Scientist: The target is acyl dehydratase 2 from Achromobacter: MAEPTDIGTILSRGTATAEMGRLKFFSKAIGENNPIYFEESAALAAGYRGIPIPPTFLFCLNGEAAASSNTMSRLQLDLARVLHAEQAFTYKKMAYAGDVLQFETKVADVYDKKDGQLHFVVLETAVSDVNGDAVAQLRSTIVERRNG

The starting minibinder is: MAKKETLTVKITHKEAKEAIKKSLKKNGIDPSEPEAQLYINGVPSPVKGFIPKEGDTLRIIYTDAEE

Computed backbone of the complex, before any changes:
Amino acid sequence: MAEPTDIGTILSRGTATAEMGRLKFFSKAIGENNPIYFEESAALAAGYRGIPIPPTFLFCLNGEAAASSNTMSRLQLDLARVLHAEQAFTYKKMAYAGDVLQFETKVADVYDKKDGQLHFVVLETAVSDVNGDAVAQLRSTIVERRNG
Amino acid sequence: MAKKETLTVKITHKEAKEAIKKSLKKNGIDPSEPEAQLYINGVPSPVKGFIPKEGDTLRIIYTDAEE
């Protein structure tokens, strides 16, 4: 069971590379048509230094960066009872195909609702480039249903 | 934790669950809930055509989890 004293605990640190083929596949899968996500020349003409990471793909990269982590087990969450309540992205700057990004996930909040029947854990992930400059913040709110 | 549990929210509408999961997976989210609302800077919005700039916030809220 995650506890308020877990707030601030670092659950994972990792890196992931914004591999070009994955970015293009993801952009196509979400129905994106803007050529900046598919053609380097179009991205350069639009003022970007490369093909940008499409919106929400940072969630996929975070999952890759944290793949060796047992985050739910470390928080003592029963995966059979866990639901994803919210996913948020706050963007700081653009990142591009080929970039190596650093992901650091911590417990941001822990609270209960419905007299302890719903247990909430909020995770925040700081995404930074190789120089340590902020790229984005991800925020995931997870709820565990409890019947005991 | 071998506890029998009741997931009333998850026993509904198999087809609706799959369609929502497919939509959320298109947005890079691996959902366990069937219903979600997407907001960009507080306005209900699709992700398609969105180009993030500094300060933008995208939120995906799963309505069933607010129970």

The structures and binding effects we discuss are all computed rather than measured.

Tell me whether Pro52Asp, in a binder loop, leaves predicted binding better or worse.

Colleague: Worse. Neither version has a reliable placement on the target, so contacts cannot explain it. The starting sequence remains the working design.

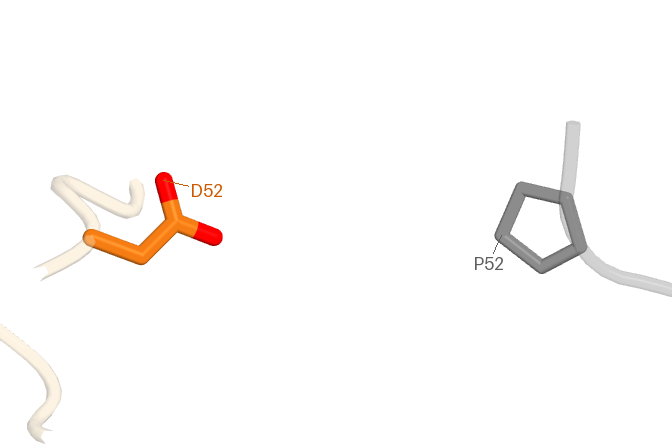
Pro52Asp is overlaid with the old side chain gray and the new orange; target residues, blue elsewhere, are too distant to draw. Dashes in these pictures mark polar contacts in a single prediction; the text follows the consensus of the predictions, so the two can differ.

Scientist: Is predicted binding preserved, improved, or reduced following Lys25Ile/Phe50Gln/Arg59Tyr, in the binder's first helix, a loop and its second strand?

Colleague: Reduced. The binder still has no clear docking position.

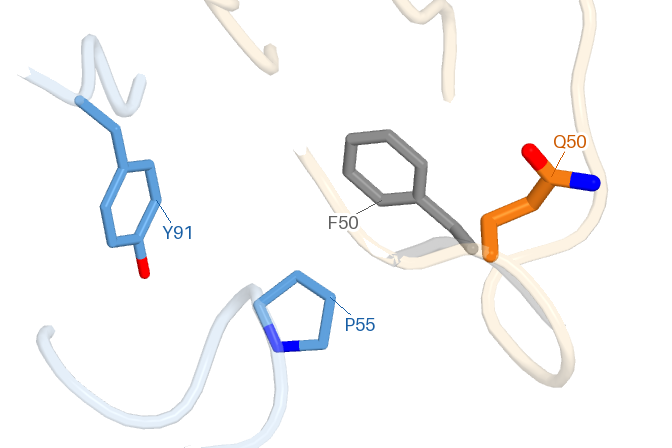
Phe50Gln is shown with target Pro55 and Tyr91.

Scientist: Does Gly28Arg/Gly55Asn/Asp56Gly, changing a loop and two second-strand positions, strengthen the binder's hold?

Colleague: No, modelled binding weakens. Moving glycines alters backbone flexibility, but the pose is too uncertain to suggest a cause.

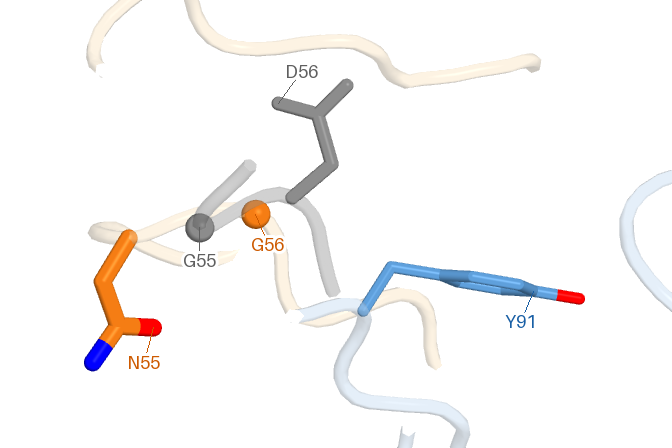
Gly55Asn/Asp56Gly is shown with target Tyr91.

Scientist: Is Lys3Glu/Asn27Ser/Pro52Ile, near the N-terminus, in the first helix and in a loop, better or worse?

Colleague: Worse, by prediction, again without dependable contacts to interpret.

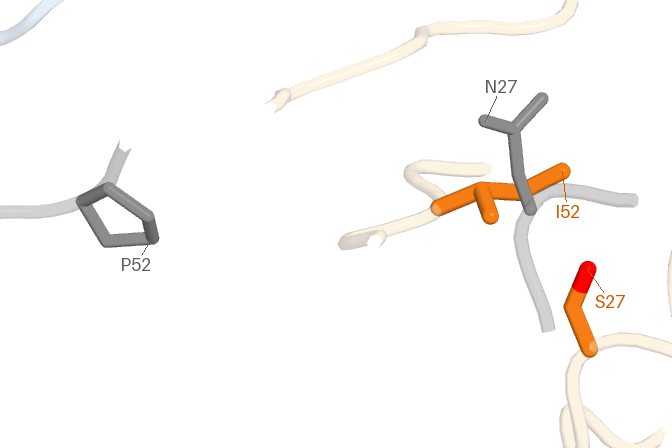
Asn27Ser/Pro52Ile is overlaid on the old binder, with no target residue nearby.

Scientist: Does Leu58Tyr, in the second strand, preserve, improve, or reduce binding?

Colleague: It reduces predicted binding. The larger aromatic side chain leaves the docking unresolved.

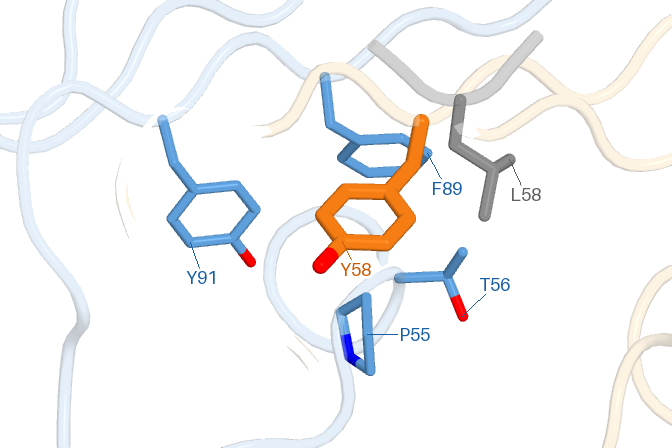
Leu58Tyr is shown with target Pro55, Thr56, Phe89 and Tyr91.

Scientist: Do the loop mutations Lys3Ser/Val47Leu/Pro52Asp strengthen the hold?

Colleague: No, binding is expected to weaken, and placement stays uncertain. Pro52Asp is unfavorable alone, so it may contribute.

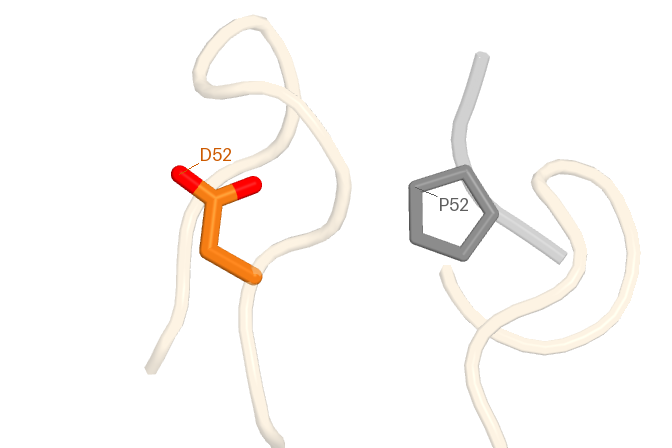
Pro52Asp is overlaid on the old binder, with no target residue in range.

Scientist: Tell me whether Ser32Val/Pro52Ile/Ile60Lys, in two loops and the second strand, is better or worse.

Colleague: Worse in the prediction. The strand trades a hydrophobic side chain for a charge, but no trustworthy pose links that to the loss.

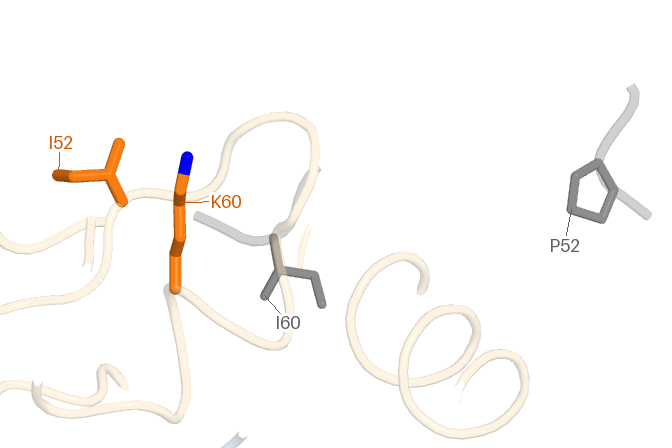
Pro52Ile/Ile60Lys is overlaid on the old binder, with no target residue nearby.

Scientist: Is binding preserved, improved, or reduced following Glu5Val/Lys26Gln/Leu58Arg, in the first strand, first helix and second strand?

Colleague: Reduced, as computed, with no settled interface to explain why.

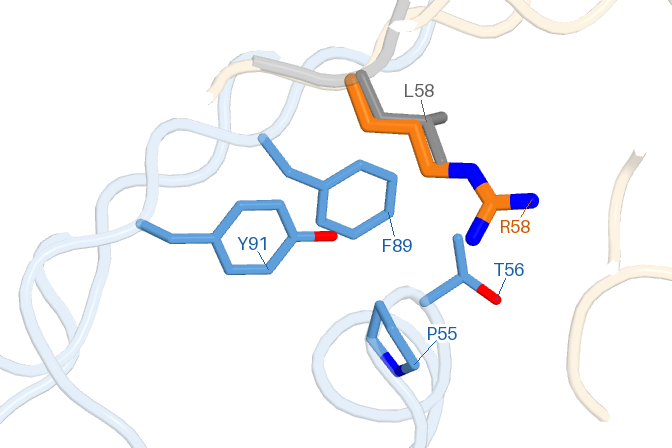
Leu58Arg is shown with target Pro55, Thr56, Phe89 and Tyr91.

Scientist: Does Lys26Glu, reversing a charge in the first helix, strengthen the hold?

Colleague: No, predicted binding stays roughly where it is. Binder Glu26 makes no lasting target contact, which may be why. The working design is still the starting sequence.

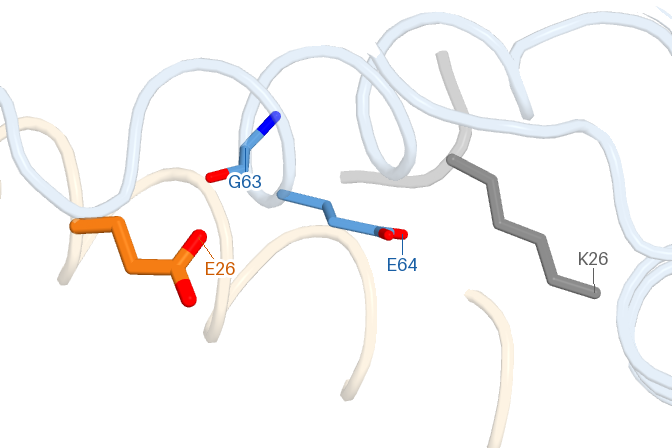
Lys26Glu is shown in overlay with target Gly63 and Glu64.

Scientist: Tell me whether Glu5Gln/Asp56Thr/Leu58Glu, spanning both strands, leaves binding better or worse.

Colleague: Worse, as modelled. The binder's position remains too doubtful to supply a reason.

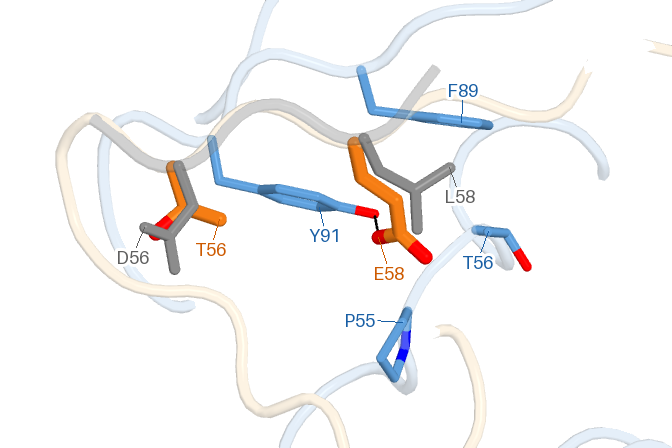
Asp56Thr/Leu58Glu is shown with target Pro55, Thr56, Phe89 and Tyr91.

Scientist: Glu5Gly/Ile29Thr/Ser45Pro changes the first strand and two loops, none with assignable contacts so far. Is binding preserved, improved, or reduced?

Colleague: Greatly improved, by prediction, and this becomes the working design. Binder Pro45 rests against target Thr56, Gln87 and Phe89, and its backbone hydrogen-bonds to that threonine. Binder Thr29 meets target Phe25, while the new glycine has no consistent contact.

Proline restricts the backbone and offers a nonpolar ring, so it may shape the loop to fit this surface. The mutations arrive together, though, so none earns sole credit.

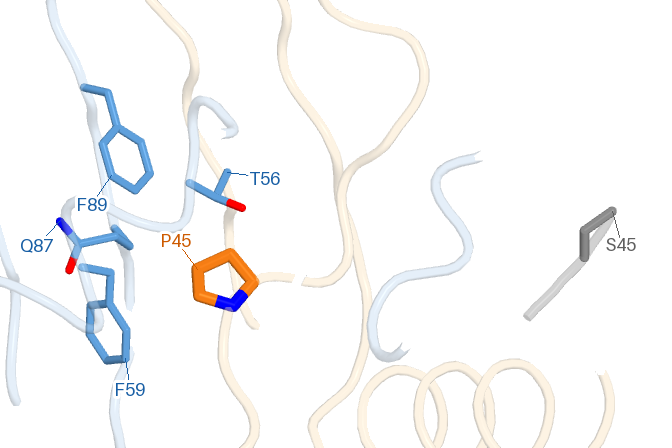
Ser45Pro is shown in overlay with target Thr56, Phe59, Gln87 and Phe89.

Scientist: Binder Ile60 pairs its backbone with target Gln87 and leans on target Phe89. In the loops, binder Val47 grazes target Ile30 and Thr56, and binder Glu67 grazes target Lys114 and Arg145. Does Val47Phe/Ile60Val/Glu67Gln strengthen the hold?

Colleague: No, predicted binding gets much weaker, and the docking becomes uncertain again. Phenylalanine might crowd the loop, or the shorter valine might cover target Phe89 less well, but these effects cannot be separated.

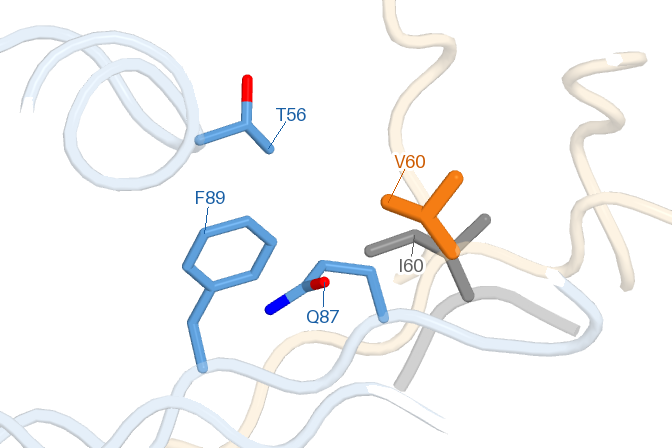
Ile60Val is shown with target Thr56, Gln87 and Phe89.

Scientist: Thr29Ile/Pro45Met/Leu58Tyr replaces the threonine on target Phe25, the proline on target Thr56, Gln87 and Phe89, and a leucine meeting target Phe89 through both backbone and side chain. Better or worse?

Colleague: Far worse, as computed, and the binder shifts. Its Ile29 and Met45 find no stable partners, and its Tyr58 lies against target Tyr91. Binder Tyr39 leaves target Phe25 and Cys60, and binder Pro44 leaves target Phe26. Flexible methionine may undo the loop's shape, though Leu58Tyr is also suspect, being unfavorable alone in the starting sequence.

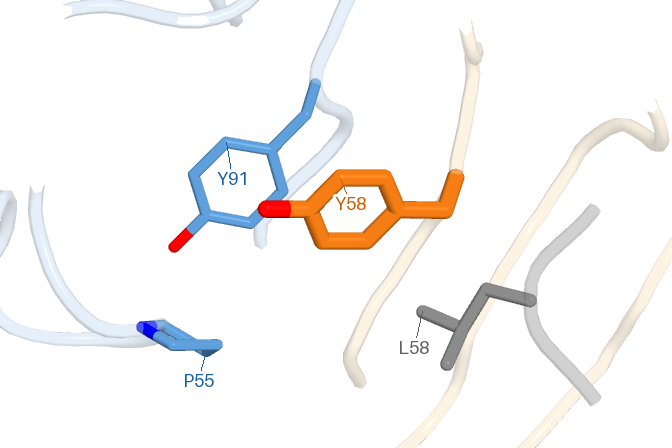
Leu58Tyr is shown in overlay with target Pro55 and Tyr91.

Scientist: With Thr29Ile alone, at that loop contact with target Phe25, is binding preserved, improved, or reduced?

Colleague: Improved in the prediction, making this the working design. The restored isoleucine touches both target Phe25 and Lys28. Elsewhere, binder Ser23 gains contact with target Ala29, and binder Arg59 with target Glu86.

A hydrophobic side chain probably suits the aromatic ring and lysine's hydrocarbon stem better than threonine does. This suggests that the earlier gain comes despite Ile29Thr, and that the previous design suffers from its other mutations.

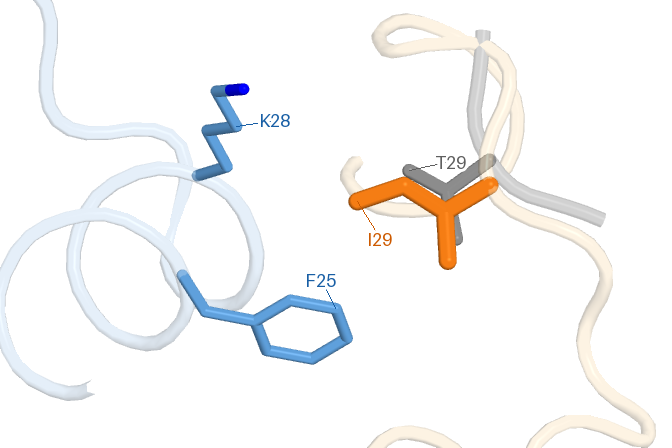
Thr29Ile is shown with target Phe25 and Lys28.

Scientist: Binder Asn27, in the first helix, touches target Lys28 and hydrogen-bonds to its backbone. Does Asn27Arg strengthen the hold?

Colleague: No, modelled binding stays about level, so the asparagine is kept. Arginine still touches target Lys28 and reaches target Phe38, but its hydrogen bond goes to the backbone of target Glu32. Exchanging one bond for another may bring little net gain.

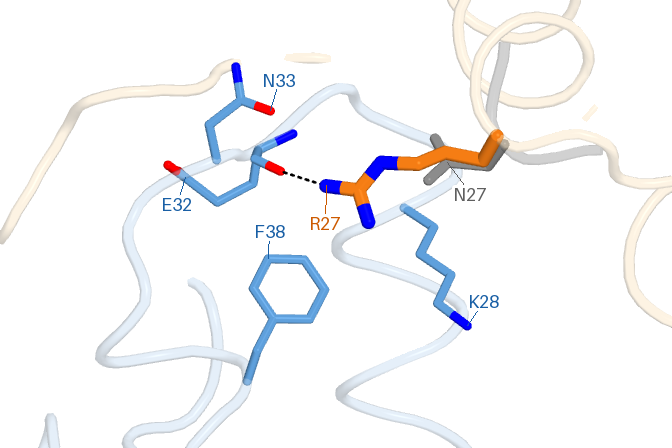
Asn27Arg is shown with target Lys28, Glu32, Asn33 and Phe38.

Scientist: Glu35Lys/Leu58His/Glu67Asp changes a second-helix residue on target Phe25, the leucine on target Phe89, and the tail brushing target Arg145. Better or worse?

Colleague: Worse, by prediction. The lysine keeps target Phe25, the histidine keeps target Phe89 and adds Tyr91, and the aspartate's backbone bonds to target Arg145. Binder Ile20 and Val43 gain contacts too, but binder Ser23 loses target Ala29 and Gly31, and binder Pro44 loses target Phe26. Those losses, or a more polar side chain against target Phe89, may outweigh the additions.

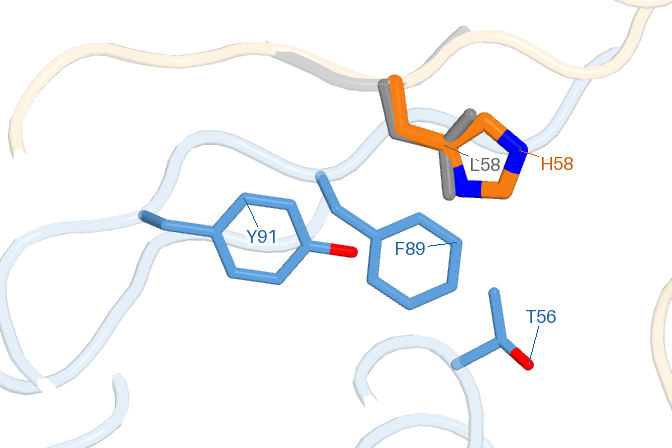
Leu58His is shown with target Thr56, Phe89 and Tyr91.

Scientist: Binder Ile20, in the first helix, skims target Ala29. Binder Pro52 sits on target Pro55 and Tyr91, and binder Asp56 pairs backbones with that tyrosine. Does Ile20Leu/Pro52Ser/Asp56Glu preserve, improve, or reduce binding?

Colleague: It reduces expected binding, although all three positions keep their partners. Binder Ser23 trades packing for hydrogen bonds to the target backbone, and binder Ile29 gains target Ala29, while binder Leu24 and Pro44 come away from target Phe25 and Phe26, respectively. Poorer coverage of those rings could be responsible, but no single mutation can be blamed.

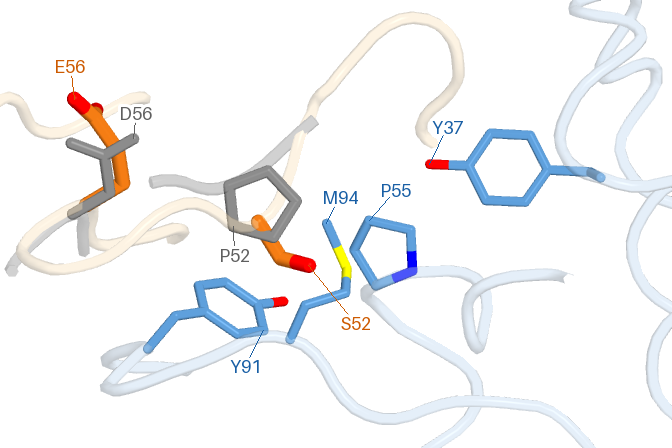
Pro52Ser/Asp56Glu is shown with target Tyr37, Pro55, Tyr91 and Met94.

Scientist: Binder Lys48, in a loop, lies along target Gly31 and Glu32. Binder Phe50 covers target Pro55 and Tyr91, and binder Tyr62, in the second strand, covers target His84 and Ala85. Does Lys48Arg/Phe50Leu/Tyr62Glu strengthen the hold?

Colleague: No, computed binding weakens. Arginine keeps lysine's partners, and the other two positions keep their backbone hydrogen bonds. However, leucine misses target Tyr91, glutamate loses the tyrosine's packing, and binder Pro45, Arg59 and Ile60 lose contact with target Gln87, Glu86 and Phe89, respectively. The aromatic rings probably supply a fit that backbone bonds alone cannot.

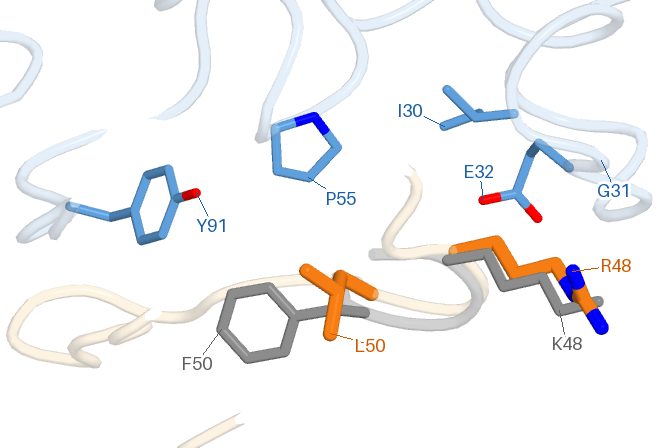
Lys48Arg/Phe50Leu is shown with target Ile30, Gly31, Glu32, Pro55 and Tyr91.

Scientist: Tell me whether Asp56Ser, at the backbone pairing with target Tyr91, is better or worse.

Colleague: Worse, as modelled. The pairing survives, so the local contact does not explain it. Farther away, binder Leu24 loses target Phe25, and binder Pro45 loses target Phe59 and Gln87, suggesting an indirect effect on how the binder sits.

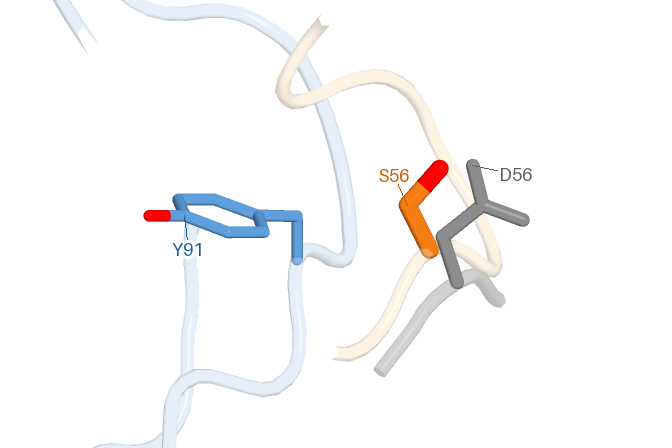
Asp56Ser is shown with target Tyr91.

Scientist: Which design is best overall?

Colleague: The working design reached through Thr29Ile alone, which differs from the start only by Glu5Gly/Ser45Pro. It is predicted to bind far better than the start, with a confidently modelled interface. Its sequence is: MAKKGTLTVKITHKEAKEAIKKSLKKNGIDPSEPEAQLYINGVPPPVKGFIPKEGDTLRIIYTDAEE

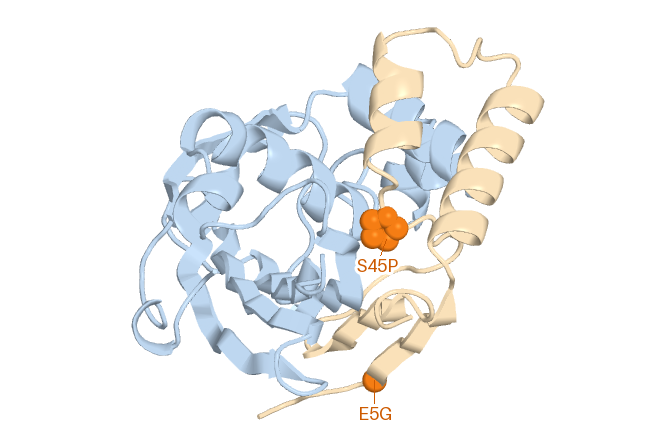
The final complex shows the target pale blue and the binder pale orange, with Glu5Gly/Ser45Pro as orange spheres.

Scientist: What does this target want from a binder?

Colleague: The predictions favor a binder strand, from Gly55 to Tyr62, pairing backbones with target Tyr91, Phe89, Gln87 and Ala85. Along it, hydrophobic Leu58 and Ile60 cover target Phe89, positive Arg59 forms a salt bridge with target Glu86, and aromatic Tyr62 rests on target His84.

In the binder's preceding loop, they favor rigid Pro45 against target Thr56, Phe59, Gln87 and Phe89, with the rings of binder Phe50 and Pro52 on target Pro55 and Tyr91. They also favor nonpolar cover for target Phe25 and Phe26, supplied by binder Leu24, Ile29, Tyr39 and Pro44. Isoleucine over threonine at binder position 29 is the only gain traced to a single mutation.

The predictions argue against Pro52Asp, Leu58Tyr and Asp56Ser, each unfavorable alone. Less certainly, since those mutations come in groups, they discourage replacing binder Pro45, putting polar or charged residues at binder positions 58 and 60, or removing the aromatic rings at 50 and 62.